A tryptophan on a β-strand is the landmark of this site on a GNAT family N-acetyltransferase from Mangrovimonas. Every structure and binding effect described here was predicted by computation, and none was measured.

Target sequence: MSKNSLPVLKTKRLLLRALKSEDWKMISFLRSDPKINEFVDRPKAETKEAALAFINKIINPVDGPPAQYWGICLRSKDSIIGTVCLWNFSEDRTQAELGYDLNYEFQGKGYMNECLNEILRFGFQYLNLKEISAMTHYNNVASMKLLERLGFLKEAKPFEEDPNLLIFRKSNPNAH

Starting minibinder, 63 residues: MVEEIMRRLPRAIRRLLRKLREFGLFINPELRRRRAVRRFFRKYGGEISPEEADEVVRERLGL

A model of the two together, with the target as the first chain:
Amino acid sequence: MSKNSLPVLKTKRLLLRALKSEDWKMISFLRSDPKINEFVDRPKAETKEAALAFINKIINPVDGPPAQYWGICLRSKDSIIGTVCLWNFSEDRTQAELGYDLNYEFQGKGYMNECLNEILRFGFQYLNLKEISAMTHYNNVASMKLLERLGFLKEAKPFEEDPNLLIFRKSNPNAH
Amino acid sequence: MVEEIMRRLPRAIRRLLRKLREFGLFINPELRRRRAVRRFFRKYGGEISPEEADEVVRERLGL
Repeated sequence: MSKNSLPVLKTKRLLLRALKSEDWKMISFLRSDPKINEFVDRPKAETKEAALAFINKIINPVDGPPAQYWGICLRSKDSIIGTVCLWNFSEDRTQAELGYDLNYEFQGKGYMNECLNEILRFGFQYLNLKEISAMTHYNNVASMKLLERLGFLKEAKPFEEDPNLLIFRKSNPNAH
Repeated sequence: MVEEIMRRLPRAIRRLLRKLREFGLFINPELRRRRAVRRFFRKYGGEISPEEADEVVRERLGL
């Protein structure tokens, strides 16, 4: 499958597109800023080289299917304001995990809710996923409220390896 | 047992490595790798400790 098979998705205010090398500054910021990453444990990308390496691994995967990973843009703007992905697919590819981040300057405007509604539609209707999950720290109240608004249900048990990490799941509304 | 399973199941090991590399790009990579390795060995022959799983990731798989 070609590295350019990721579809461009559009909403009222947003364009979701593949990452490109020119995104490296914002990628470095999103993955490294302590405020954005307050509740997220993931490798930082503090240098240009680290950010470009991350982008390359996303757009040119060596051993796997194309990543379902988008940069989030406002319509008519080329710079990204955040990212969103479906990743960690099950072997039968009926389940995936949702990941997202947003530059804090763009938070509180309904952008992520708008974005995730389209990603859920894509995941359930185009990818035929039976279920989408998300994991968030129990102190990340904003993320928990967003997931609940989108119809996710919190699992009774947290992540086995770290009880501070809550698991949310949403079943495909159109599954038999 | 670790060495034998890894030698016998090259396709399953490649799939595991792909998953572990993916975890490295996203959230909670160390916890996810440990869990995935423990589940892998449980599926194919045995239980290993969290410490043994971390050793497999670092020493045997080079991550």

That tryptophan, target W87, met binder E22 and F23 from helix 2, F26 from the following loop, and R32 from helix 3. Helix 2 also reached the target's D63, N88, F89 and E91. The binder's loop ran past target V40, D41 and R42, while helix 3 faced a largely acidic target loop spanning F159 to D162. All mutations below are in the binder, and each design was made from the current lead and compared with it.

## Design 1: E22F and R35Y

With E22F and R35Y, predicted affinity fell far below that of the starting design. E22 had rested against target W87 and hydrogen-bonded to the N88 backbone, while R35 lay along target F159 and E161. The variant could not be placed reliably. Phenylalanine cannot form a side-chain hydrogen bond like glutamate's, a plausible cost, though the tyrosine may also have contributed.

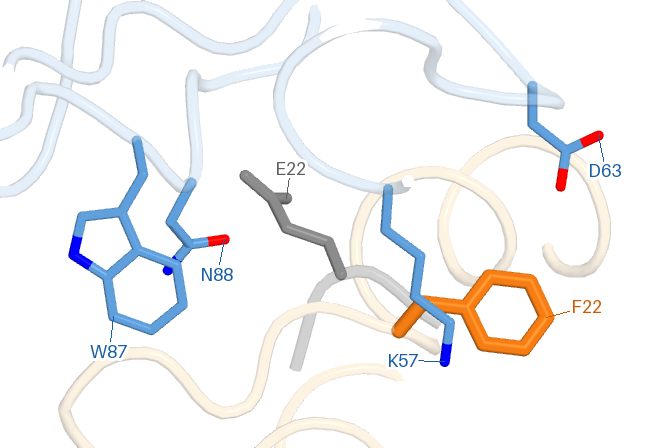
E22F near target K57, D63, W87 and N88, with the old side chain in gray, the new one in orange and target residues in blue. The close-ups each come from a single predicted structure, whose polar contacts are dashed; the discussion ignores those that don't recur across predictions.

## Design 2: N28H and R35Q

N28H with R35Q gave a better predicted binder, which became the current lead. In the binder's loop, H28 kept the backbone-to-backbone hydrogen bond with target D41 and added packing against V40, D41 and L165. Q35 preserved the contacts with target F159 and E161, and binder R39 gained a salt bridge to target E160. The histidine ring may have filled space that asparagine left open, but neither mutation was tested alone.

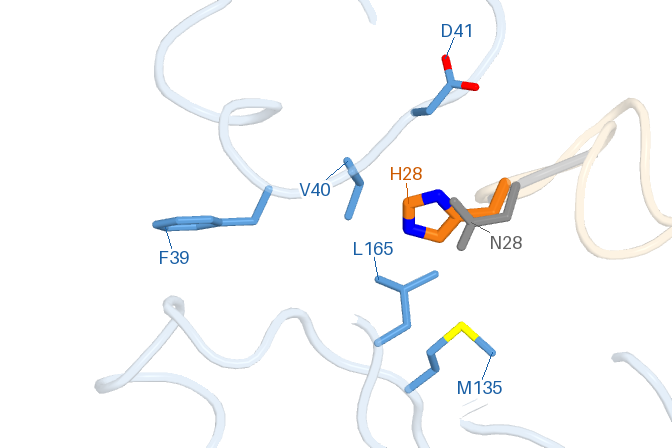
N28H among target F39, V40, D41, M135 and L165.

## Design 3: E22N and F23D

The combination of E22N and F23D was predicted to be severely damaging. Both helix 2 positions lost target W87: N22 made no lasting contact, and D23 only grazed target I58. The binder moved, and although K19 found a salt bridge with target E91, it lost its hydrogen bonds to N88 and F89. Binder R21 also parted from target D63. Short polar side chains were probably poor cover for the broad face of a tryptophan.

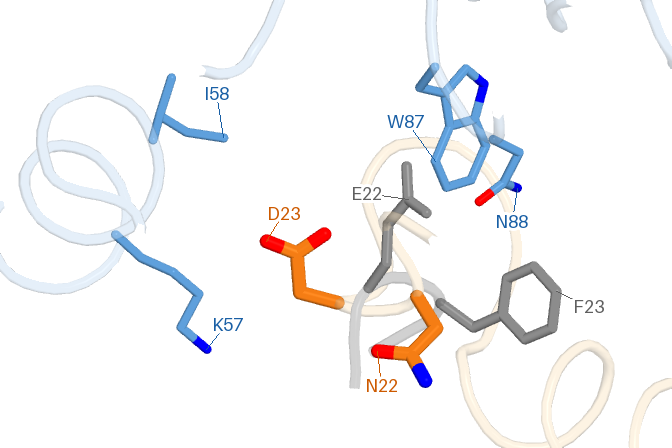
E22N and F23D with target K57, I58, W87 and N88.

## Design 4: I27E and G46L

Predicted affinity rose with I27E and G46L, and this design became the current lead, carrying N28H and R35Q forward. In the binder's loop, I27 had leaned on target V40 and R42, whereas E27 lay against V40 and W87. Binder H28 gained target M135, while L31 lost F159. Like the glycine before it, L46 made no persistent contact.

The added packing may have helped, but E27 also sat close to the like-charged target E97. The contacts therefore explain the gain only partly, and an indirect effect of L46 remains possible.

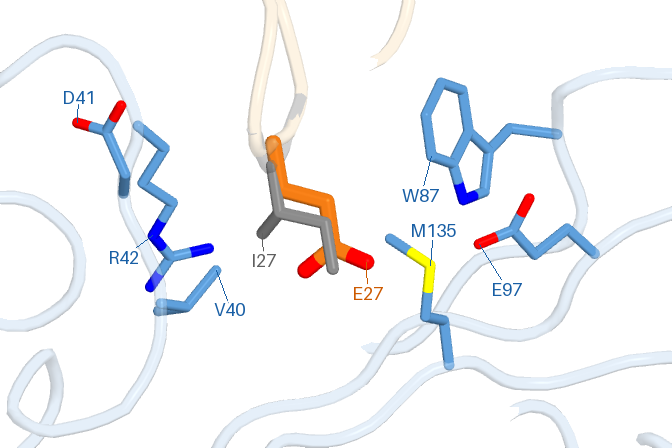
I27E beside target V40, D41, R42, W87, E97 and M135.

## Design 5: R18H and G24L

The design carrying R18H and G24L was far less likely to bind, by the model. On helix 2, R18 had lain against target D63, and G24 had just brushed target P43. No dependable binding position emerged. Histidine is shorter than arginine and usually neutral, so it may have suited the aspartate less well, and leucine may have crowded the space at glycine.

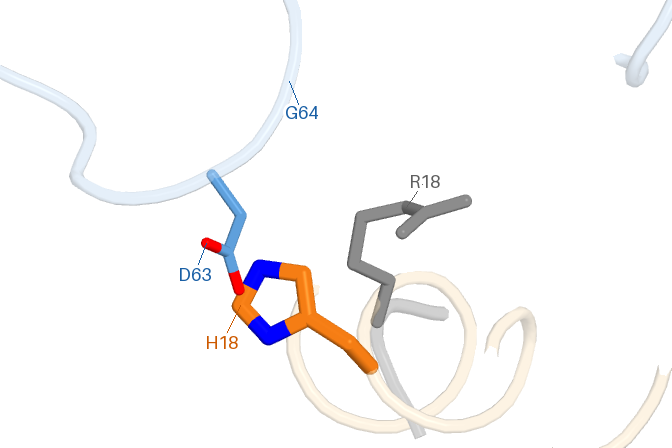
R18H, laid onto the earlier design's pose, near target D63 and G64.

## Design 6: F26L and R39I

F26L and R39I made a much poorer predicted binder. F26 had nestled among target I58, Y69, C85 and W87, but the binder settled differently and L26 only skimmed target P43. On helix 3, isoleucine replaced R39 and its salt bridge to target E160, offering no stable contact in return. The smaller leucine may have been unable to fill the aromatic ring's pocket, although the lost charge could also have mattered.

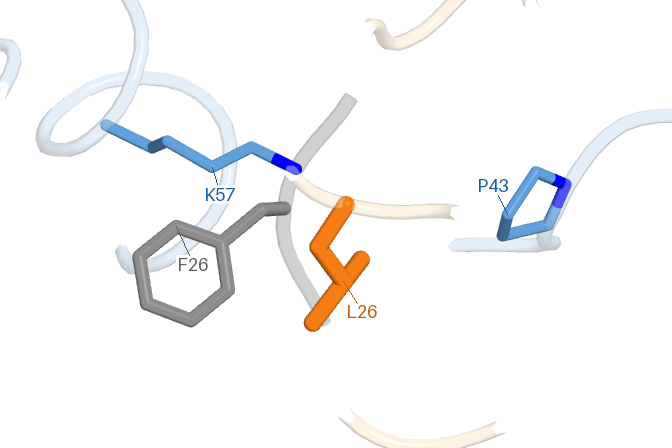
F26L, with the old binder laid onto the new pose, and target P43 and K57.

## Design 7: G24D and E27D

Introducing G24D and E27D lowered predicted affinity. D24, like glycine, had only marginal contact with target P43. The shorter D27 kept target V40 and formed a salt bridge with target R42, but no longer reached W87. The new ion pair was not enough to make the combination favorable, and the cost could have come from either the lost packing or the replaced glycine.

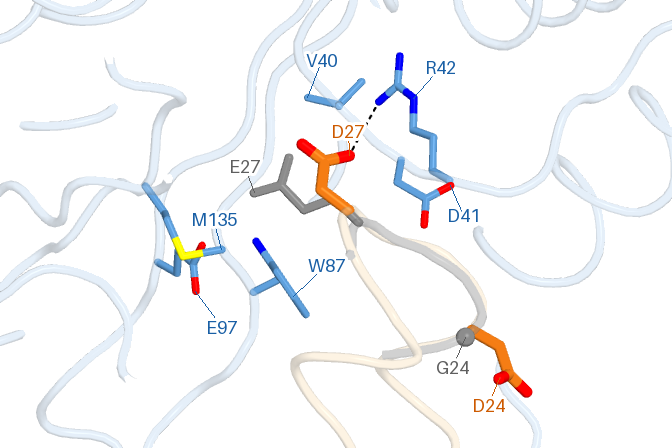
E27D and G24D, shown with target V40, D41, R42, W87, E97 and M135.

## Design 8: R14E and Q35R

R14E together with Q35R was far inferior by the score. Position 14 on helix 2 had no regular target contact before or after. R35 retained target F159 and E161 and added a salt bridge to E97, but the binder was repositioned, pulling R15 from target E91 and K19 from N88 and F89. The mutated residues' own contacts do not explain the decline. Reversing a charge on helix 2 may have acted indirectly.

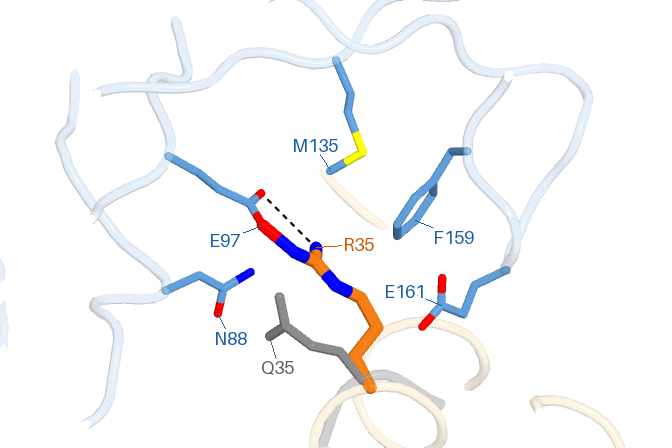
Q35R, with the old binder laid onto the new pose, near target N88, E97, M135, F159 and E161.

## Design 9: R38Y and R39Y

Predicted affinity dropped steeply with R38Y and R39Y. These helix 3 arginines had formed salt bridges with target E161 and E160, respectively, and the variant had no convincing placement. Tyrosine is polar but uncharged, so the result suggests that this acidic target loop favored positive charge on at least one of these positions.

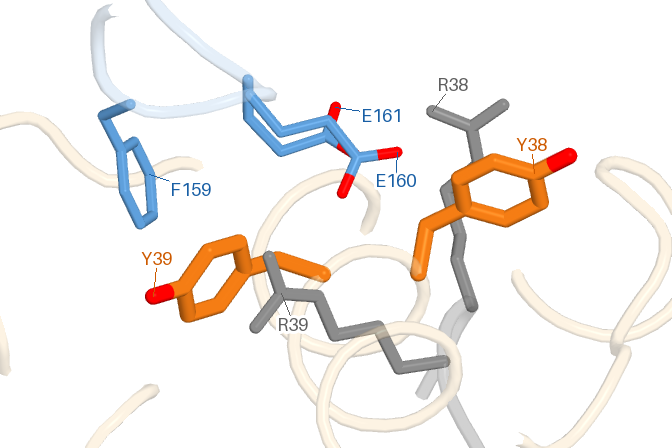
R38Y and R39Y, laid onto the earlier design's pose, facing target F159, E160 and E161.

## Design 10: R15Y and E27K

Pairing R15Y with E27K was predicted to be highly damaging. Y15 lost the salt bridge to target E91, K27 lost the packing against target V40 and W87, and neither found a lasting partner. The binder changed position, and its H28 left target M135. Lysine might have been expected to complement target E97, but no such pairing appeared.

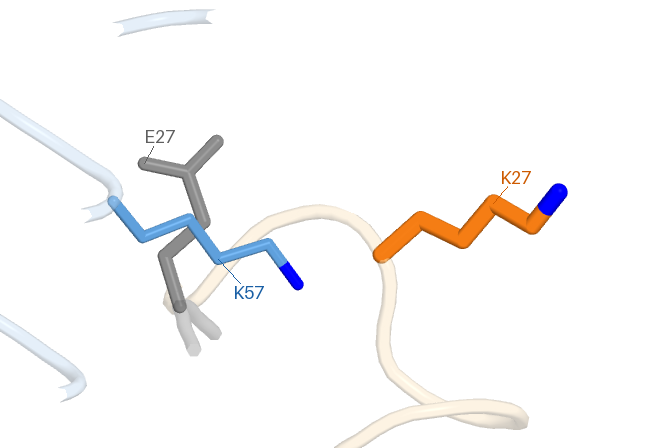
E27K, with the old binder laid onto the new pose, and target K57.

## Design 11: G24V and L25E

With G24V and L25E, the binder was much less likely to bind, by the model. At the end of helix 2, L25 had rested on target K57 while its backbone hydrogen-bonded to target R31. The variant's placement was too uncertain to interpret. Glutamate could in principle pair with K57, but it gives up nonpolar surface, and a branched valine may have strained the backbone where glycine led toward the loop.

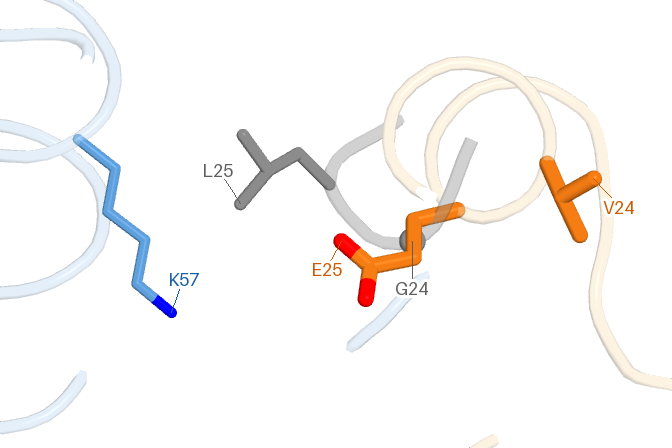
L25E and G24V, laid onto the earlier design's pose, near target K57.

## Design 12: L25Y and R32N

L25Y and R32N yielded a far poorer predicted binder. The first enlarged the side chain against target K57. The second removed a helix 3 arginine that both lay on target W87 and formed a salt bridge with E97. No trustworthy complex resulted. Asparagine has neither the reach nor the charge for that role, which makes it a reasonable suspect without clearing Y25.

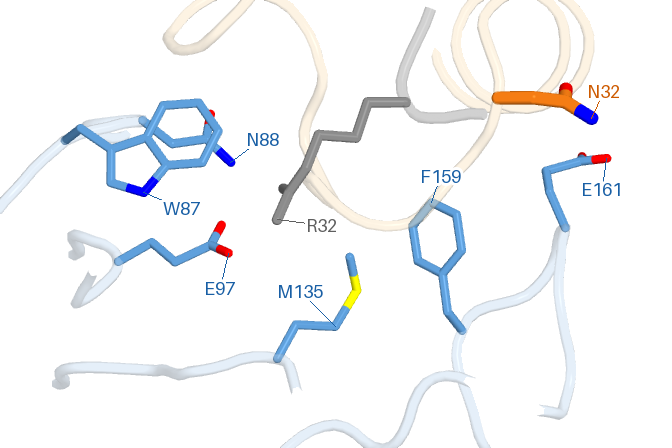
R32N, laid onto the earlier design's pose, with target W87, N88, E97, M135, F159 and E161.

## Design 13: E22K and R34Y

E22K plus R34Y sent predicted affinity sharply down, and the binder had no well-defined position. Lysine reversed the charge beside target W87 and could not accept a backbone hydrogen bond from N88 as glutamate can. On helix 3, tyrosine replaced an arginine that had lain against target E161. Either change could have weakened the interface.

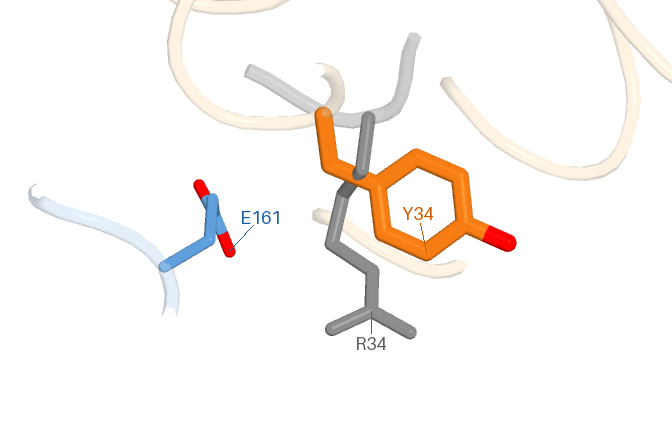
R34Y, laid onto the earlier design's pose, next to target E161.

## Design 14: K19A and R21S

The K19A and R21S design was greatly inferior by the score. K19 had hydrogen-bonded to target N88 and the F89 backbone, and R21 had formed a salt bridge with target D63. Neither small replacement held a contact. Binder E22 also lost its hydrogen bond to N88 and R39 its bridge to E160, although L31 regained target F159. The long basic side chains may thus have steadied the binder beyond their own contacts.

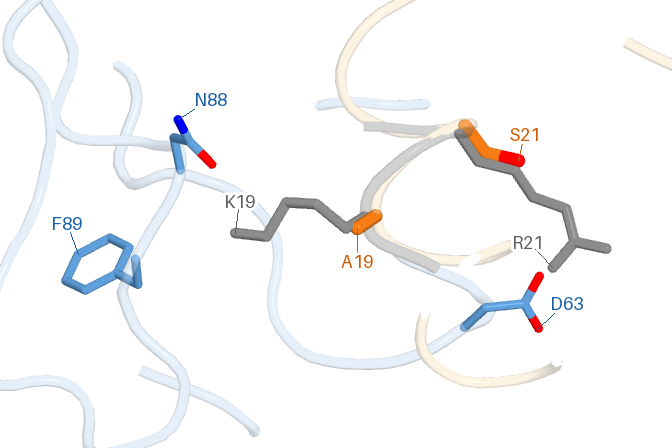
K19A and R21S opposite target D63, N88 and F89.

## Design 15: E22Y and Q35D

E22Y combined with Q35D was predicted to be very damaging, and the binder could not be positioned with confidence. Tyrosine put a bulky ring where glutamate had fitted against target W87 and N88. Aspartate shortened the side chain lying on target F159 and E161 and brought negative charge toward that acidic loop. Poor fit and repulsion were both plausible causes.

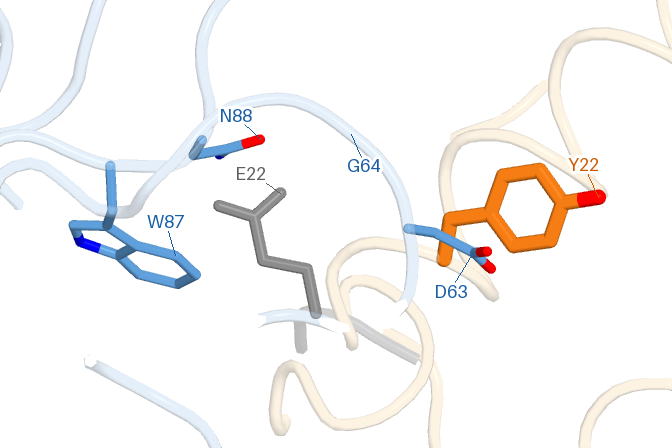
E22Y, laid onto the earlier design's pose, near target D63, G64, W87 and N88.

## Design 16: E22Y and R32N

Bringing E22Y and R32N together caused a large fall in predicted affinity, again without a credible placement. Both original residues had touched target W87 while making a polar link, E22 to the N88 backbone and R32 to E97. Each mutation had already appeared in a much poorer predicted binder, which strengthened suspicion of both but isolated neither.

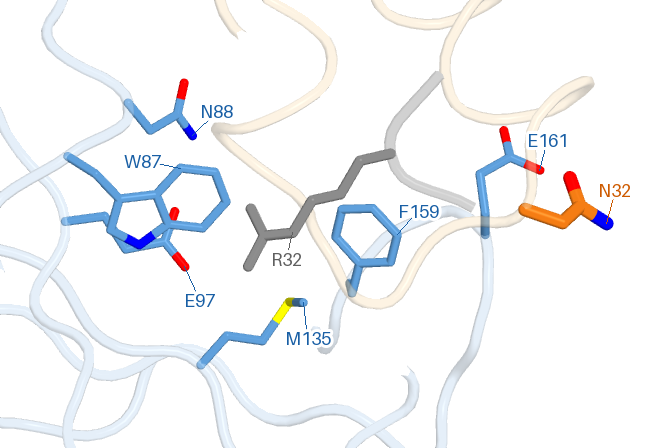
R32N, laid onto the earlier design's pose, beside target W87, N88, E97, M135, F159 and E161.

## Design 17: E27P and Q35R

E27P with Q35R was predicted to be tolerated, about level with the current lead, which stayed in place. P27 kept target V40 and shed both the W87 contact and the like-charge approach to E97, while binder H28 lost M135. R35 held target F159 and E161 and added a salt bridge to E160. Gains and losses may have cancelled. Glutamate was evidently not essential at 27, and arginine was workable at 35, casting more suspicion on R14E in design 8.

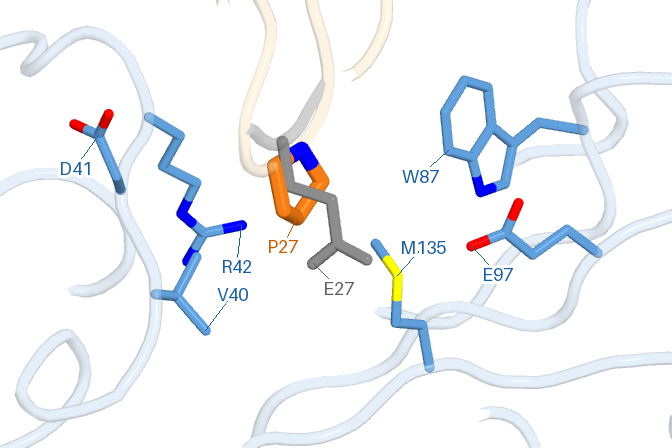
E27P near target V40, D41, R42, W87, E97 and M135.

## Design 18: E22Y and E27Y

A much poorer predicted binder came from E22Y and E27Y. Y27 lay against target V40, W87 and G99 and hydrogen-bonded to the Y100 backbone, but Y22 had no consistent contact. Binder K19 lost target N88 and F89, and F26 lost C85. Binder R38 gained a bridge to target E160, which binder E47 approached with like charge. The extra contacts in the loop apparently could not offset the disruption along helix 2.

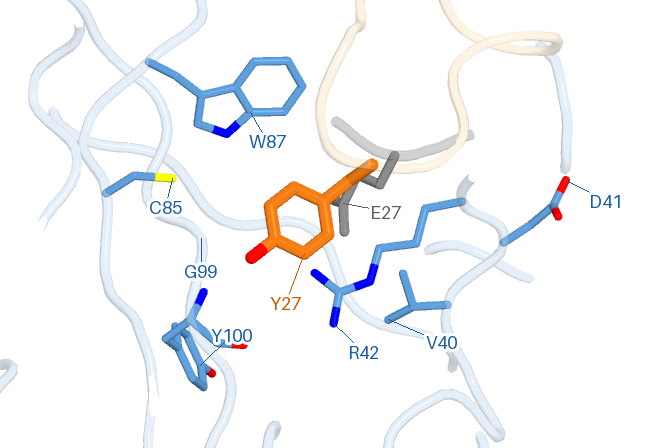
E27Y among target V40, D41, R42, C85, W87, G99 and Y100.

## Design 19: G24M and R38D

G24M and R38D left the design far less likely to bind, by the model, with no reliable bound arrangement. Methionine added bulk where glycine had passed close to target P43. Aspartate replaced the arginine paired with target E161, probably turning attraction into repulsion. Their separate effects could not be resolved.

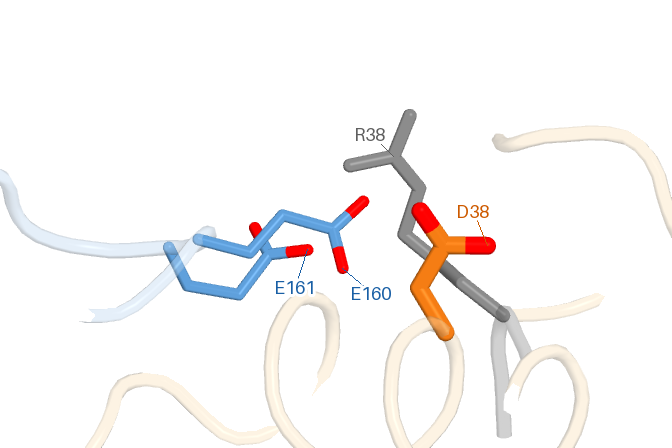
R38D, laid onto the earlier design's pose, facing target E160 and E161.

## The resulting lead

Design 4 was the best overall, carrying I27E, N28H, R35Q and G46L. It was a far better predicted binder than the starting design, and its interface was modelled with confidence.

Final sequence: MVEEIMRRLPRAIRRLLRKLREFGLFEHPELRRRQAVRRFFRKYGLEISPEEADEVVRERLGL

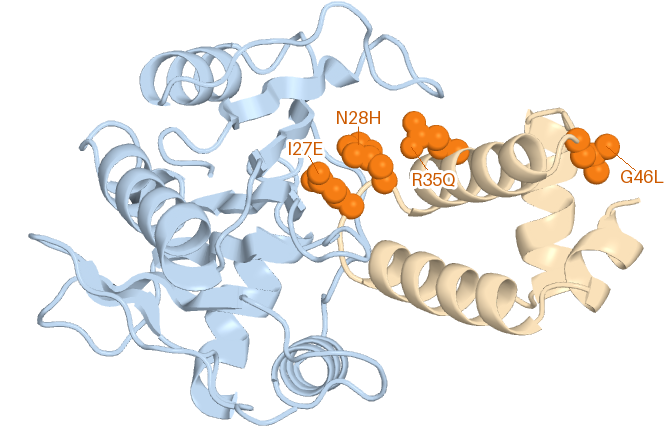
The whole final complex, with the target in pale blue, the binder in pale orange and the side chains that differ from the start as orange spheres.

## What the predictions favored

Because mutations came in pairs, these preferences are inferences. The predictions favored surrounding target W87 with binder E22, F23, F26 and R32. That meant aromatic rings at 23 and 26, the latter also reaching target I58, Y69 and C85. It also meant glutamate at 22 for the target's N88 backbone and arginine at 32 for its E97. Every design that changed one of these positions was a much poorer predicted binder.

Along helix 2, the predictions favored long basic side chains: R15 for target E91, R18 and R21 for D63, and K19 for N88 and F89. In the binder's loop, the best design had H28 against target V40, D41, M135 and L165. Position 27 was more permissive, with glutamate and proline both appearing in comparably good predicted binders that kept contact with target V40. The contribution of L46 remained unexplained.

On helix 3, the predictions favored arginines at 34, 38, 39 and 42 facing target E160 and E161, though 42 was never varied, and either glutamine or arginine at 35 against target F159. They argued against acidic or aromatic replacements facing that loop, against replacing binder G24 or L25, and against adding local contacts at the expense of helix 2's hold on target W87, N88 and F89.